# Nanobody mutations at the interface with a crAss001_48 related protein

The target is a crAss001_48 related protein from Burkholderiales.

Target sequence: MTAGLMPHELRVVHEKNELDERLAKLNSFIAGEAFAKLDWEDSKLLVRQSGLMTQLQGVLADRIARFSAKK

Starting nanobody sequence, numbered sequentially along the chain: QVQLQESGGGLVQAGGSLRLSCTYSGQTFNISMAGWFRQAPGKERETVATIVIRLGVPQYADAVKGRFTISRDNAKDTVYLEMNSLKPEDTAVYYCASLSLFSRGSDWDNWGQGTQVTVSS

In silico complex, binder last:
């Protein structure tokens, strides 16, 4: 996975891994009982946050895939 | 832009059931949430139920918990509201709405034209 990557490429892999962890925690919260009790405005913001993090996750995954393809 | 079309409203006896449908078209791939709202004559529009599109997670207003179920079918770009044990108080125009991932406002982005639900005693 990380063999032959430049330092800046390794930083992108690290960023992706941290995002994966944070997104999994946020989605678990959204699926839980506490989320169902939030007021409507807070619920909308958390769901928007989750959606934007998912989009970023995809972009980072695509960038990482291109790192390997250049080799 | 997203266009929304409600269907399934009508007249029903108290204690009865109805299923509303809301179909999205246009640029639907960025919809983060969908919701059902209602407005009775002389009252403000109120939230009935919402659903997180990607995760399928619902939230309900207290007045409808246990009686209404929101669900979605992402393959059909459709959200449903199953209404059971209907009461005359549920009489209203029901609207569906969507919230885009990228909008910054506090209001829902797109609204349907509404469908009348009338519950007779």
């Amino acid at each position: 996975m990380t063999a032959g990557l430049m330092p800046h490429e390794l930083r992108v892999v690290h960023e992706k891994n941290e995002l994966d962890e944070r997104l999994a925690k946020l989605n678990s919260f959204i699926a839980g009982e506490a989320f169902a009790k939030l007021d409507w405005e807070d619920s909308k913001l958390l769901v928007r946050q989750s959606g934007l993090m998912t989009q970023l996750q995809g972009v980072l995954a695509d960038r990482i895939a291109r790192f390997s393809a250049k080799k | 832009q997203v266009q929304l079309q409600e269907s399934g409203g009508g007249l029903v006896q108290a204690g009865g059931s109805l299923r509303l449908s809301c179909t999205y078209s246009g640029q639907t791939f960025n919809i983060s949430m969908a919701g059902w709202f209602r407005q009775a004559p002389g009252k403000e529009r109120e939230t009935v139920a919402t659903i997180v599109i990607r995760l399928g997670v619902p939230q309900y207003a207290d007045a409808v918990k246990g009686r209404f179920t929101i669900s979605r079918d992402n393959a059909k770009d459709t959200v449903y509201l199953e209404m059971n044990s209907l009461k005359p108080e549920d009489t209203a125009v029901y609207y569906c709405a969507s919230l885009s991932l990228f909008s910054r406002g506090s209001d829902w982005d797109n609204w349907g034209q509404g469908t009348q639900v009338t519950v007779s005693s």

All structures and binding effects described here are computed rather than measured.

## The CDR2 and CDR3 contacts

The first step is S103H in the binder's CDR3, where the backbone of Ser103 hydrogen-bonds to target Arg48. In summary, the prediction is a neutral change, and the starting design stays. His103 keeps the bond, as a backbone interaction often allows, while binder Gly105 loses its own bond to Arg48 and binder Arg104 comes near that like charge.

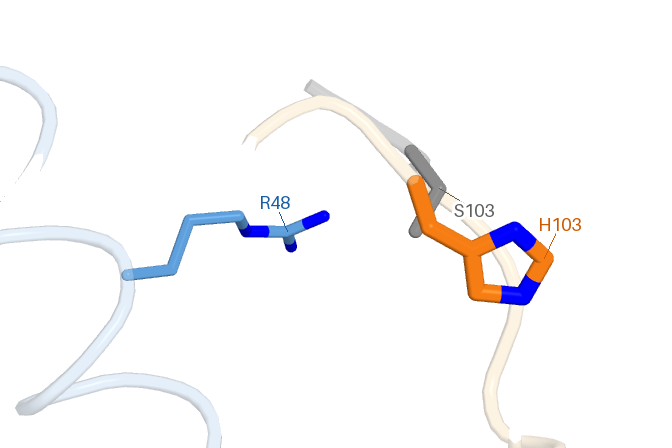
S103H beside target Arg48, with the old side chain in gray, the new one in orange and the target residue in blue. Only one of the repeated predictions is pictured each time, with dashes for its possible hydrogen bonds; the text goes by what most predictions agree on, which may be fewer bonds.

R54D reverses the charge of a CDR2 arginine that hydrogen-bonds to target Asn27, Ser50 and Thr54. The mutation is predicted to leave the binder about as potent as the starting design and is not kept. Asp54 makes no lasting contact, which suggests that the arginine's bonds add little over bonds to water.

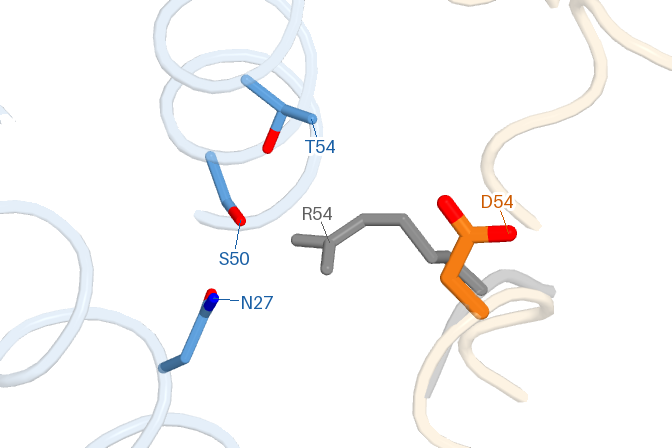
R54D with target Asn27, Ser50 and Thr54.

V57A shortens a CDR2 valine resting against target Ile30 and Phe35. With V57A in place, the target is predicted to be engaged better, and this becomes the best design so far. Ala57 retains only the Ile30 contact, and binder Gln59 loses its hydrogen bond to the backbone of target Ala36. These losses do not explain the gain.

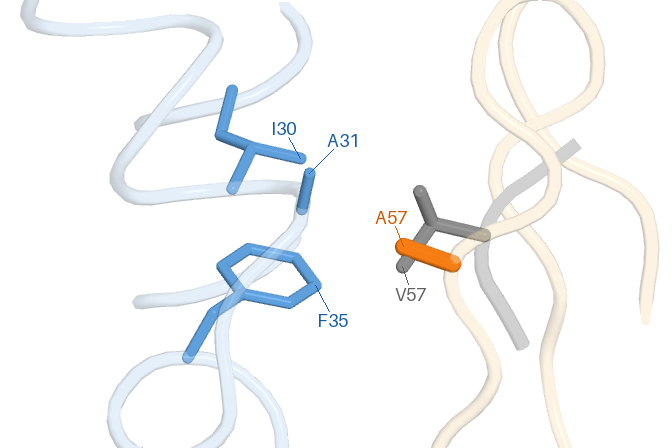
V57A with target Ile30, Ala31 and Phe35.

V52L/R54W/L99E/S103T alters both loops. Binder Val52 lies against target Ile30, Phe35 and Val47, and binder Leu99 against target Lys44, while binder Arg54 and Ser103 hydrogen-bond to target Ser50 and Arg48, respectively. The computed effect on binding is strongly unfavorable, and the set is discarded. The variant cannot be placed reliably on the target, so its contacts are unknown. Crowding at position 52 or a charge at position 99 could contribute, but neither is isolated.

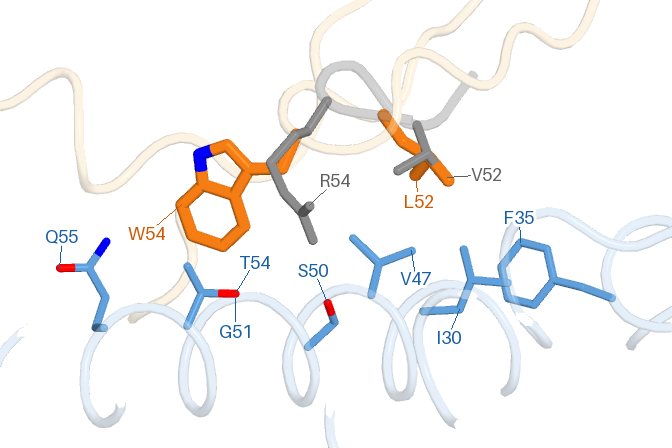
R54W and V52L with target residues including Ile30, Phe35, Val47 and Ser50.

## The helix around target Val47 and Leu52

S32V replaces a CDR1 serine that only grazes target Val47. The binder ends up with better predicted binding, and S32V is carried forward alongside V57A. Val32 now sits against that valine, and binder Leu99 gains contact with target Arg48. A nonpolar side chain probably covers this hydrophobic spot better than a small hydroxyl group does.

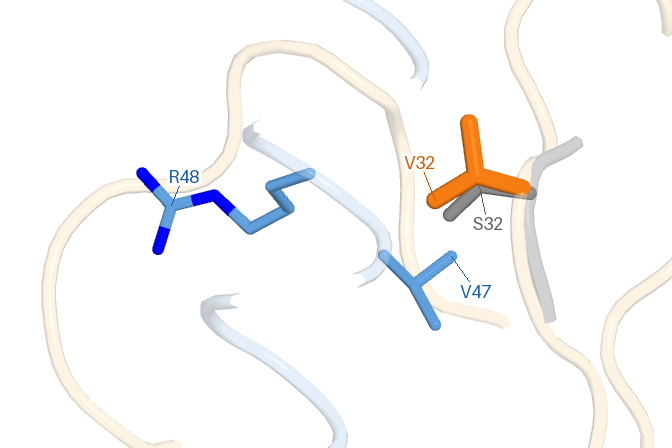
S32V with target Val47 and Arg48.

L101V trims a CDR3 leucine that covers target Gly51, Leu52 and Gln55. The modelled result amounts to a neutral change, so leucine stays. Val101 keeps Gly51 and Leu52 and trades Gln55 for target Arg48, while binder Asn30 gains a hydrogen bond to Gln55. The exchanges may roughly cancel.

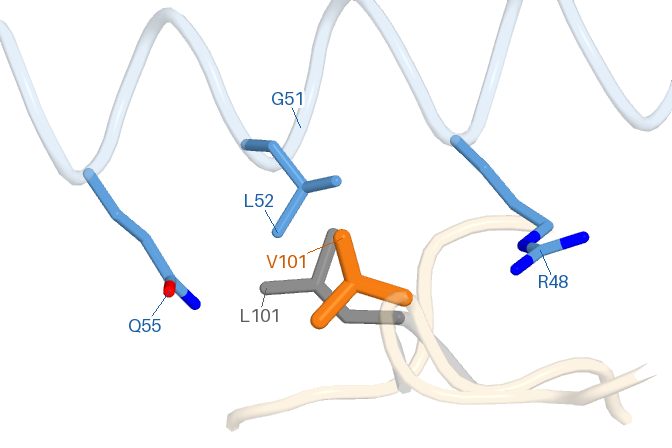
L101V with target Arg48, Gly51, Leu52 and Gln55.

The next step is V52Y/S106A/D107N/W108G. Binder Val52 occupies the patch formed by target Ile30, Phe35 and Val47. In CDR3, Ser106 bonds through its backbone to target Lys44, which Asp107 brushes and Trp108 lies against. The set is predicted to render the binder far less potent than the best design so far and is dropped.

The nanobody adopts a different pose, with its Tyr52 bonding to the backbone of target Ile30 and Ala31 and contacting target Phe35 and Ala36. Binder Ala106 has no stable contact, and binder Asn107 and Gly108 merely skim target Arg48 and Val47, respectively. Added bulk at position 52 and lost support for Lys44 are both plausible causes.

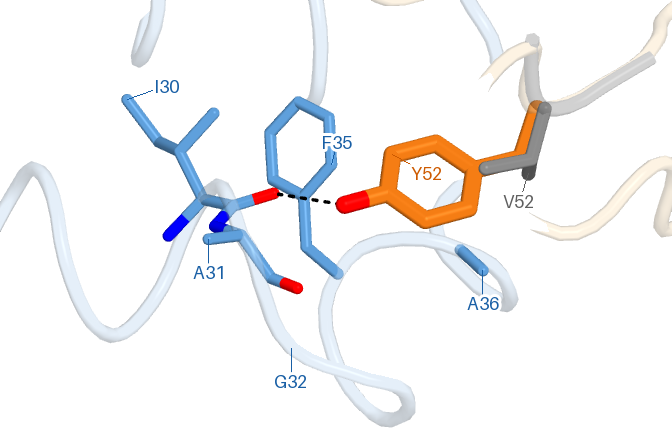
V52Y with target Ile30, Ala31, Phe35 and Ala36, the old binder superimposed on the new pose.

L99M exchanges a CDR3 leucine lying against target Lys44 and Arg48. With methionine in place, the target is predicted to be engaged about as well as before, and the mutation is not adopted. Met99 touches only Lys44, perhaps covering its hydrocarbon stem much as leucine does. Binder Ser103 gains a hydrogen bond to Arg48, binder Ser106 loses its bond to Lys44, and binder Asp107 meets Lys44 while approaching the like charge of target Glu41.

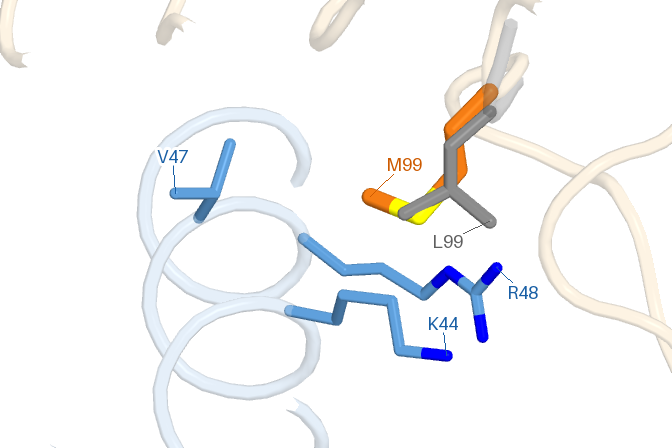
L99M with target Lys44, Val47 and Arg48.

L101S puts a small polar residue in place of the binder leucine over target Gly51, Leu52 and Gln55. The computed effect on binding is essentially null, and leucine is retained. Ser101 still meets Gly51 and Leu52, binder Phe102 takes over the Gln55 contact, and binder Met33 reaches target Ser43. A large hydrophobic side chain appears unnecessary at position 101.

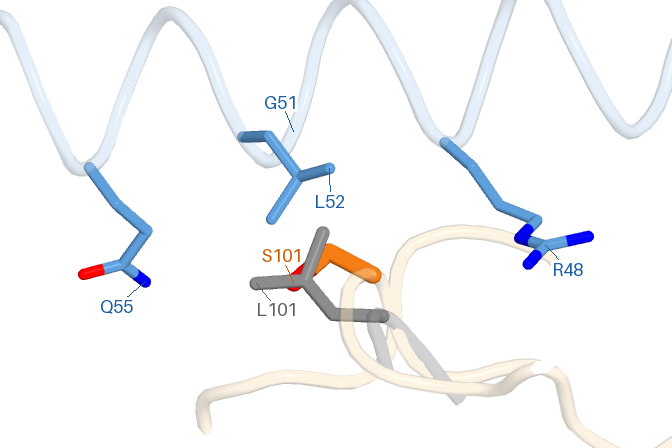
L101S with target Arg48, Gly51, Leu52 and Gln55.

F102Y adds a hydroxyl to a CDR3 ring that leans on target Leu52. The binder is expected to end up binding about as well as before, so phenylalanine stays. Tyr102 makes the same contact, suggesting that either ring serves.

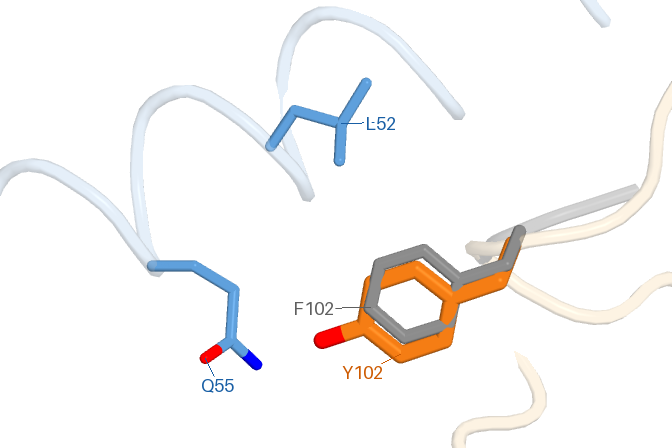
F102Y with target Leu52 and Gln55.

## The surfaces near target Asn27, Trp40 and Lys44

R54E replaces the binder arginine, which in the best design so far hydrogen-bonds to target Asn27 and Ser50. The prediction comes out as a neutral change, and the mutation is set aside. Glu54 finds no steady partner, again implying that these bonds are dispensable.

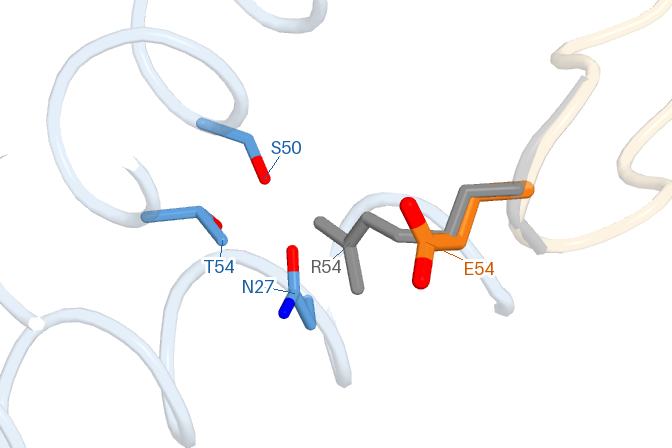
R54E with target Asn27, Ser50 and Thr54.

V32D/R54N/L99A/S106N spans all three loops. Binder Val32 touches target Val47, and binder Arg54 bonds to target Asn27 and Ser50. In CDR3, Leu99 rests on target Lys44 and Arg48, and the Ser106 backbone bonds to Lys44. The combination is predicted to make the binder far less potent and is not carried forward.

Asp32 remains against Val47, Asn54 has no lasting contact, and Ala99 hardly reaches Lys44. Asn106 keeps the backbone bond, hydrogen-bonds to target Glu41 and contacts target Leu45, and the backbone of binder Asp107 also bonds to Lys44. Binder Val52 and Phe102 lose target Ile30 and Leu52, respectively. A charge on a hydrophobic spot and thinner packing may outweigh the new bonds.

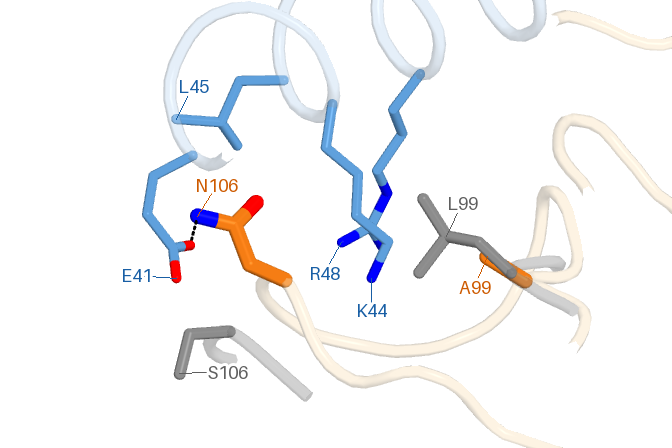
S106N and L99A with target Glu41, Lys44, Leu45 and Arg48.

R54M substitutes an uncharged, flexible chain for the binder arginine bonded to target Asn27 and Ser50. With R54M in place, modelled engagement about matches that of the best design so far, which stands. Met54 does not settle on the target, so this position seems largely indifferent to charge.

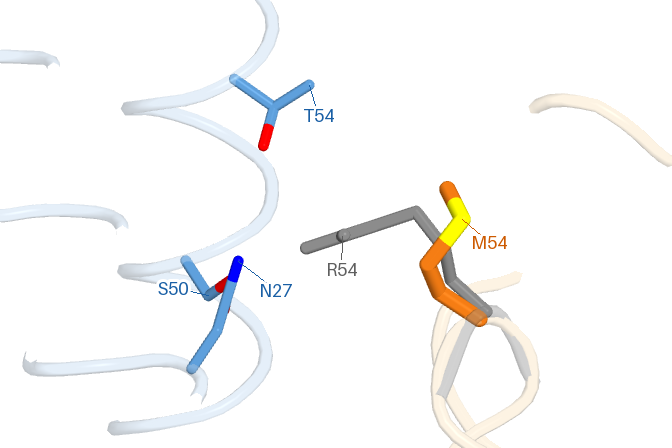
R54M with target Asn27, Ser50 and Thr54.

M33W enlarges a CDR1 methionine that contacts target Lys44 and Val47. The predicted effect on binding is strongly unfavorable, and methionine stays. Trp33 keeps these contacts and adds target Phe35, Trp40 and Ser43, and further contacts appear at binder Arg54, Ala57 and Gly105. However, binder framework residues Thr47 and Thr50 lose Trp40, and binder Val52 loses target Ile30. The bulky ring probably wedges apart surfaces that previously fitted together.

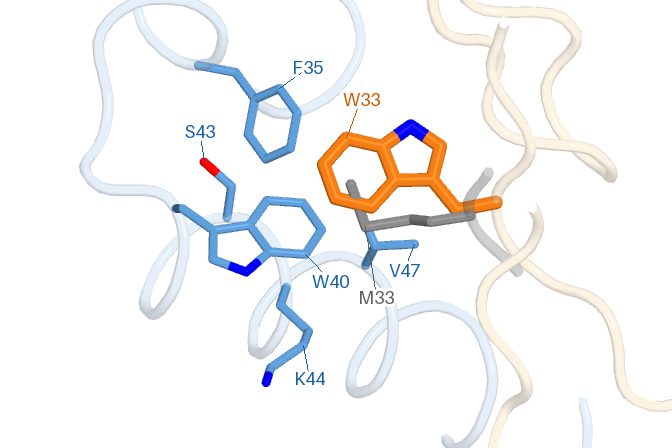
M33W with target Phe35, Trp40, Ser43, Lys44 and Val47.

L55N introduces a polar residue where a CDR2 leucine rests on target Asn27 and Ile30. Predicted binding ends up about where it was, and the mutation is not kept. Asn55 only brushes target Ile30 and Ala31, and binder Ala57 loses Ile30, suggesting that this part of the packing contributes little.

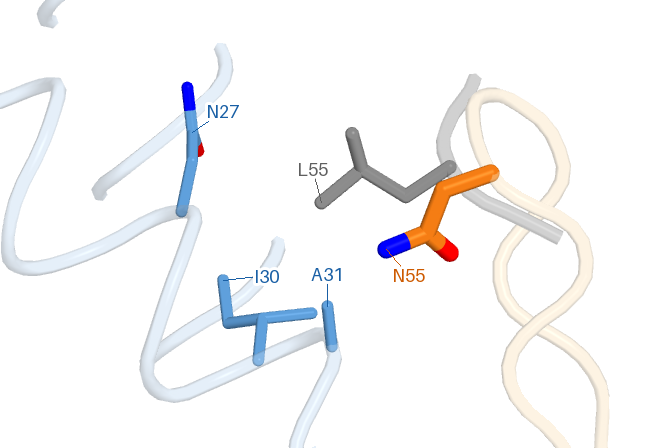
L55N with target Asn27, Ile30 and Ala31.

R54S/S100L/L101V/S106N changes the CDR2 arginine bonded to target Asn27 and Ser50, along with part of CDR3. There, Ser100 grazes target Arg48, Leu101 covers target Gly51, Leu52 and Gln55, and the Ser106 backbone bonds to target Lys44. In summary, the set is a predicted improvement and is adopted.

Ser54 has no stable contact, and Leu100 still only grazes Arg48. Val101 keeps Gly51 and Leu52 and bonds through its backbone to Arg48, while binder Met33 gains target Ser43. Asn106 retains the backbone bond, lies against target Lys44 and Leu45, and hydrogen-bonds to Arg48 and to the side chain and backbone of target Glu41. Its amide, both donor and acceptor, suits these oppositely charged neighbors and may explain the gain. However, S106N is never tried alone and also occurs in a set that fares far worse.

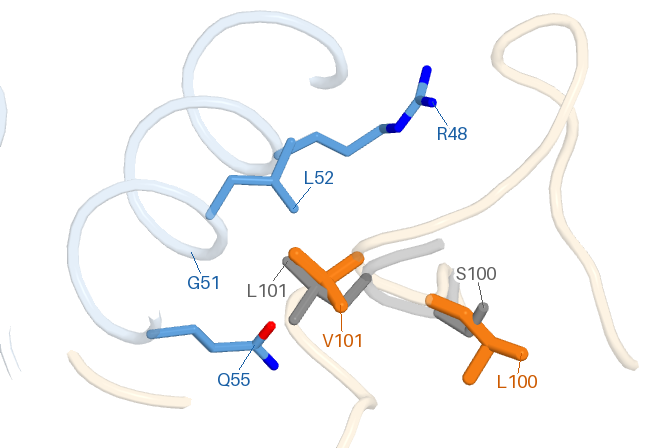
L101V and S100L with target Arg48, Gly51, Leu52 and Gln55.

## The whole interface

The best design overall carries S32V/R54S/V57A/S100L/L101V/S106N. It is predicted to bind far better than the starting nanobody, and its interface is modelled with confidence.

Final sequence: QVQLQESGGGLVQAGGSLRLSCTYSGQTFNIVMAGWFRQAPGKERETVATIVISLGAPQYADAVKGRFTISRDNAKDTVYLEMNSLKPEDTAVYYCASLLVFSRGNDWDNWGQGTQVTVSS

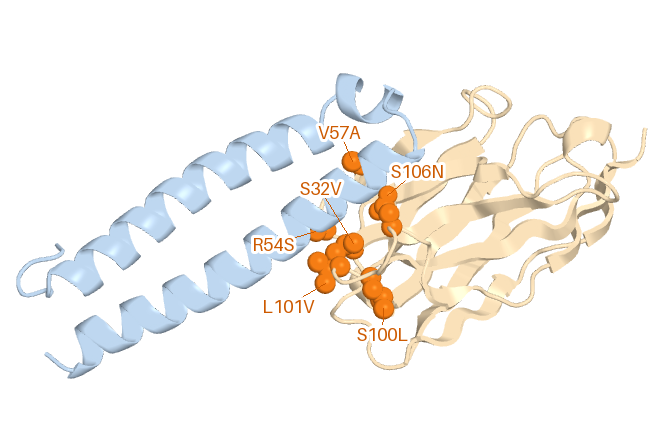
The final complex, with the target in pale blue, the binder in pale orange and side chains that differ from the start as orange spheres.

The predictions favor modestly sized nonpolar side chains against target Ile30, Phe35 and Val47, supplied by binder Val32, Met33, Val52 and Ala57. Only the gains at positions 32 and 57 are traced to single mutations. Target Trp40 is held by binder Thr47, Thr50 and Gln59, the last also hydrogen-bonding to target Ala36, Leu38 and Ser43, although these binder positions are never varied.

Around target Glu41, Lys44 and Arg48, the favored design combines hydrophobic cover from binder Leu99 and Trp108 with CDR3 backbone hydrogen bonds and an amide at position 106. Methionine also serves at position 99, and binder positions 54, 55, 101, 102 and 103 tolerate the single mutations tried.

The predictions argue against tryptophan at binder position 33, despite its added contacts. With less certainty, because the evidence comes from combined mutations, they also disfavor larger residues at 52, negative charge at 32 or 99, and cutting back the side chains at 99 or 108.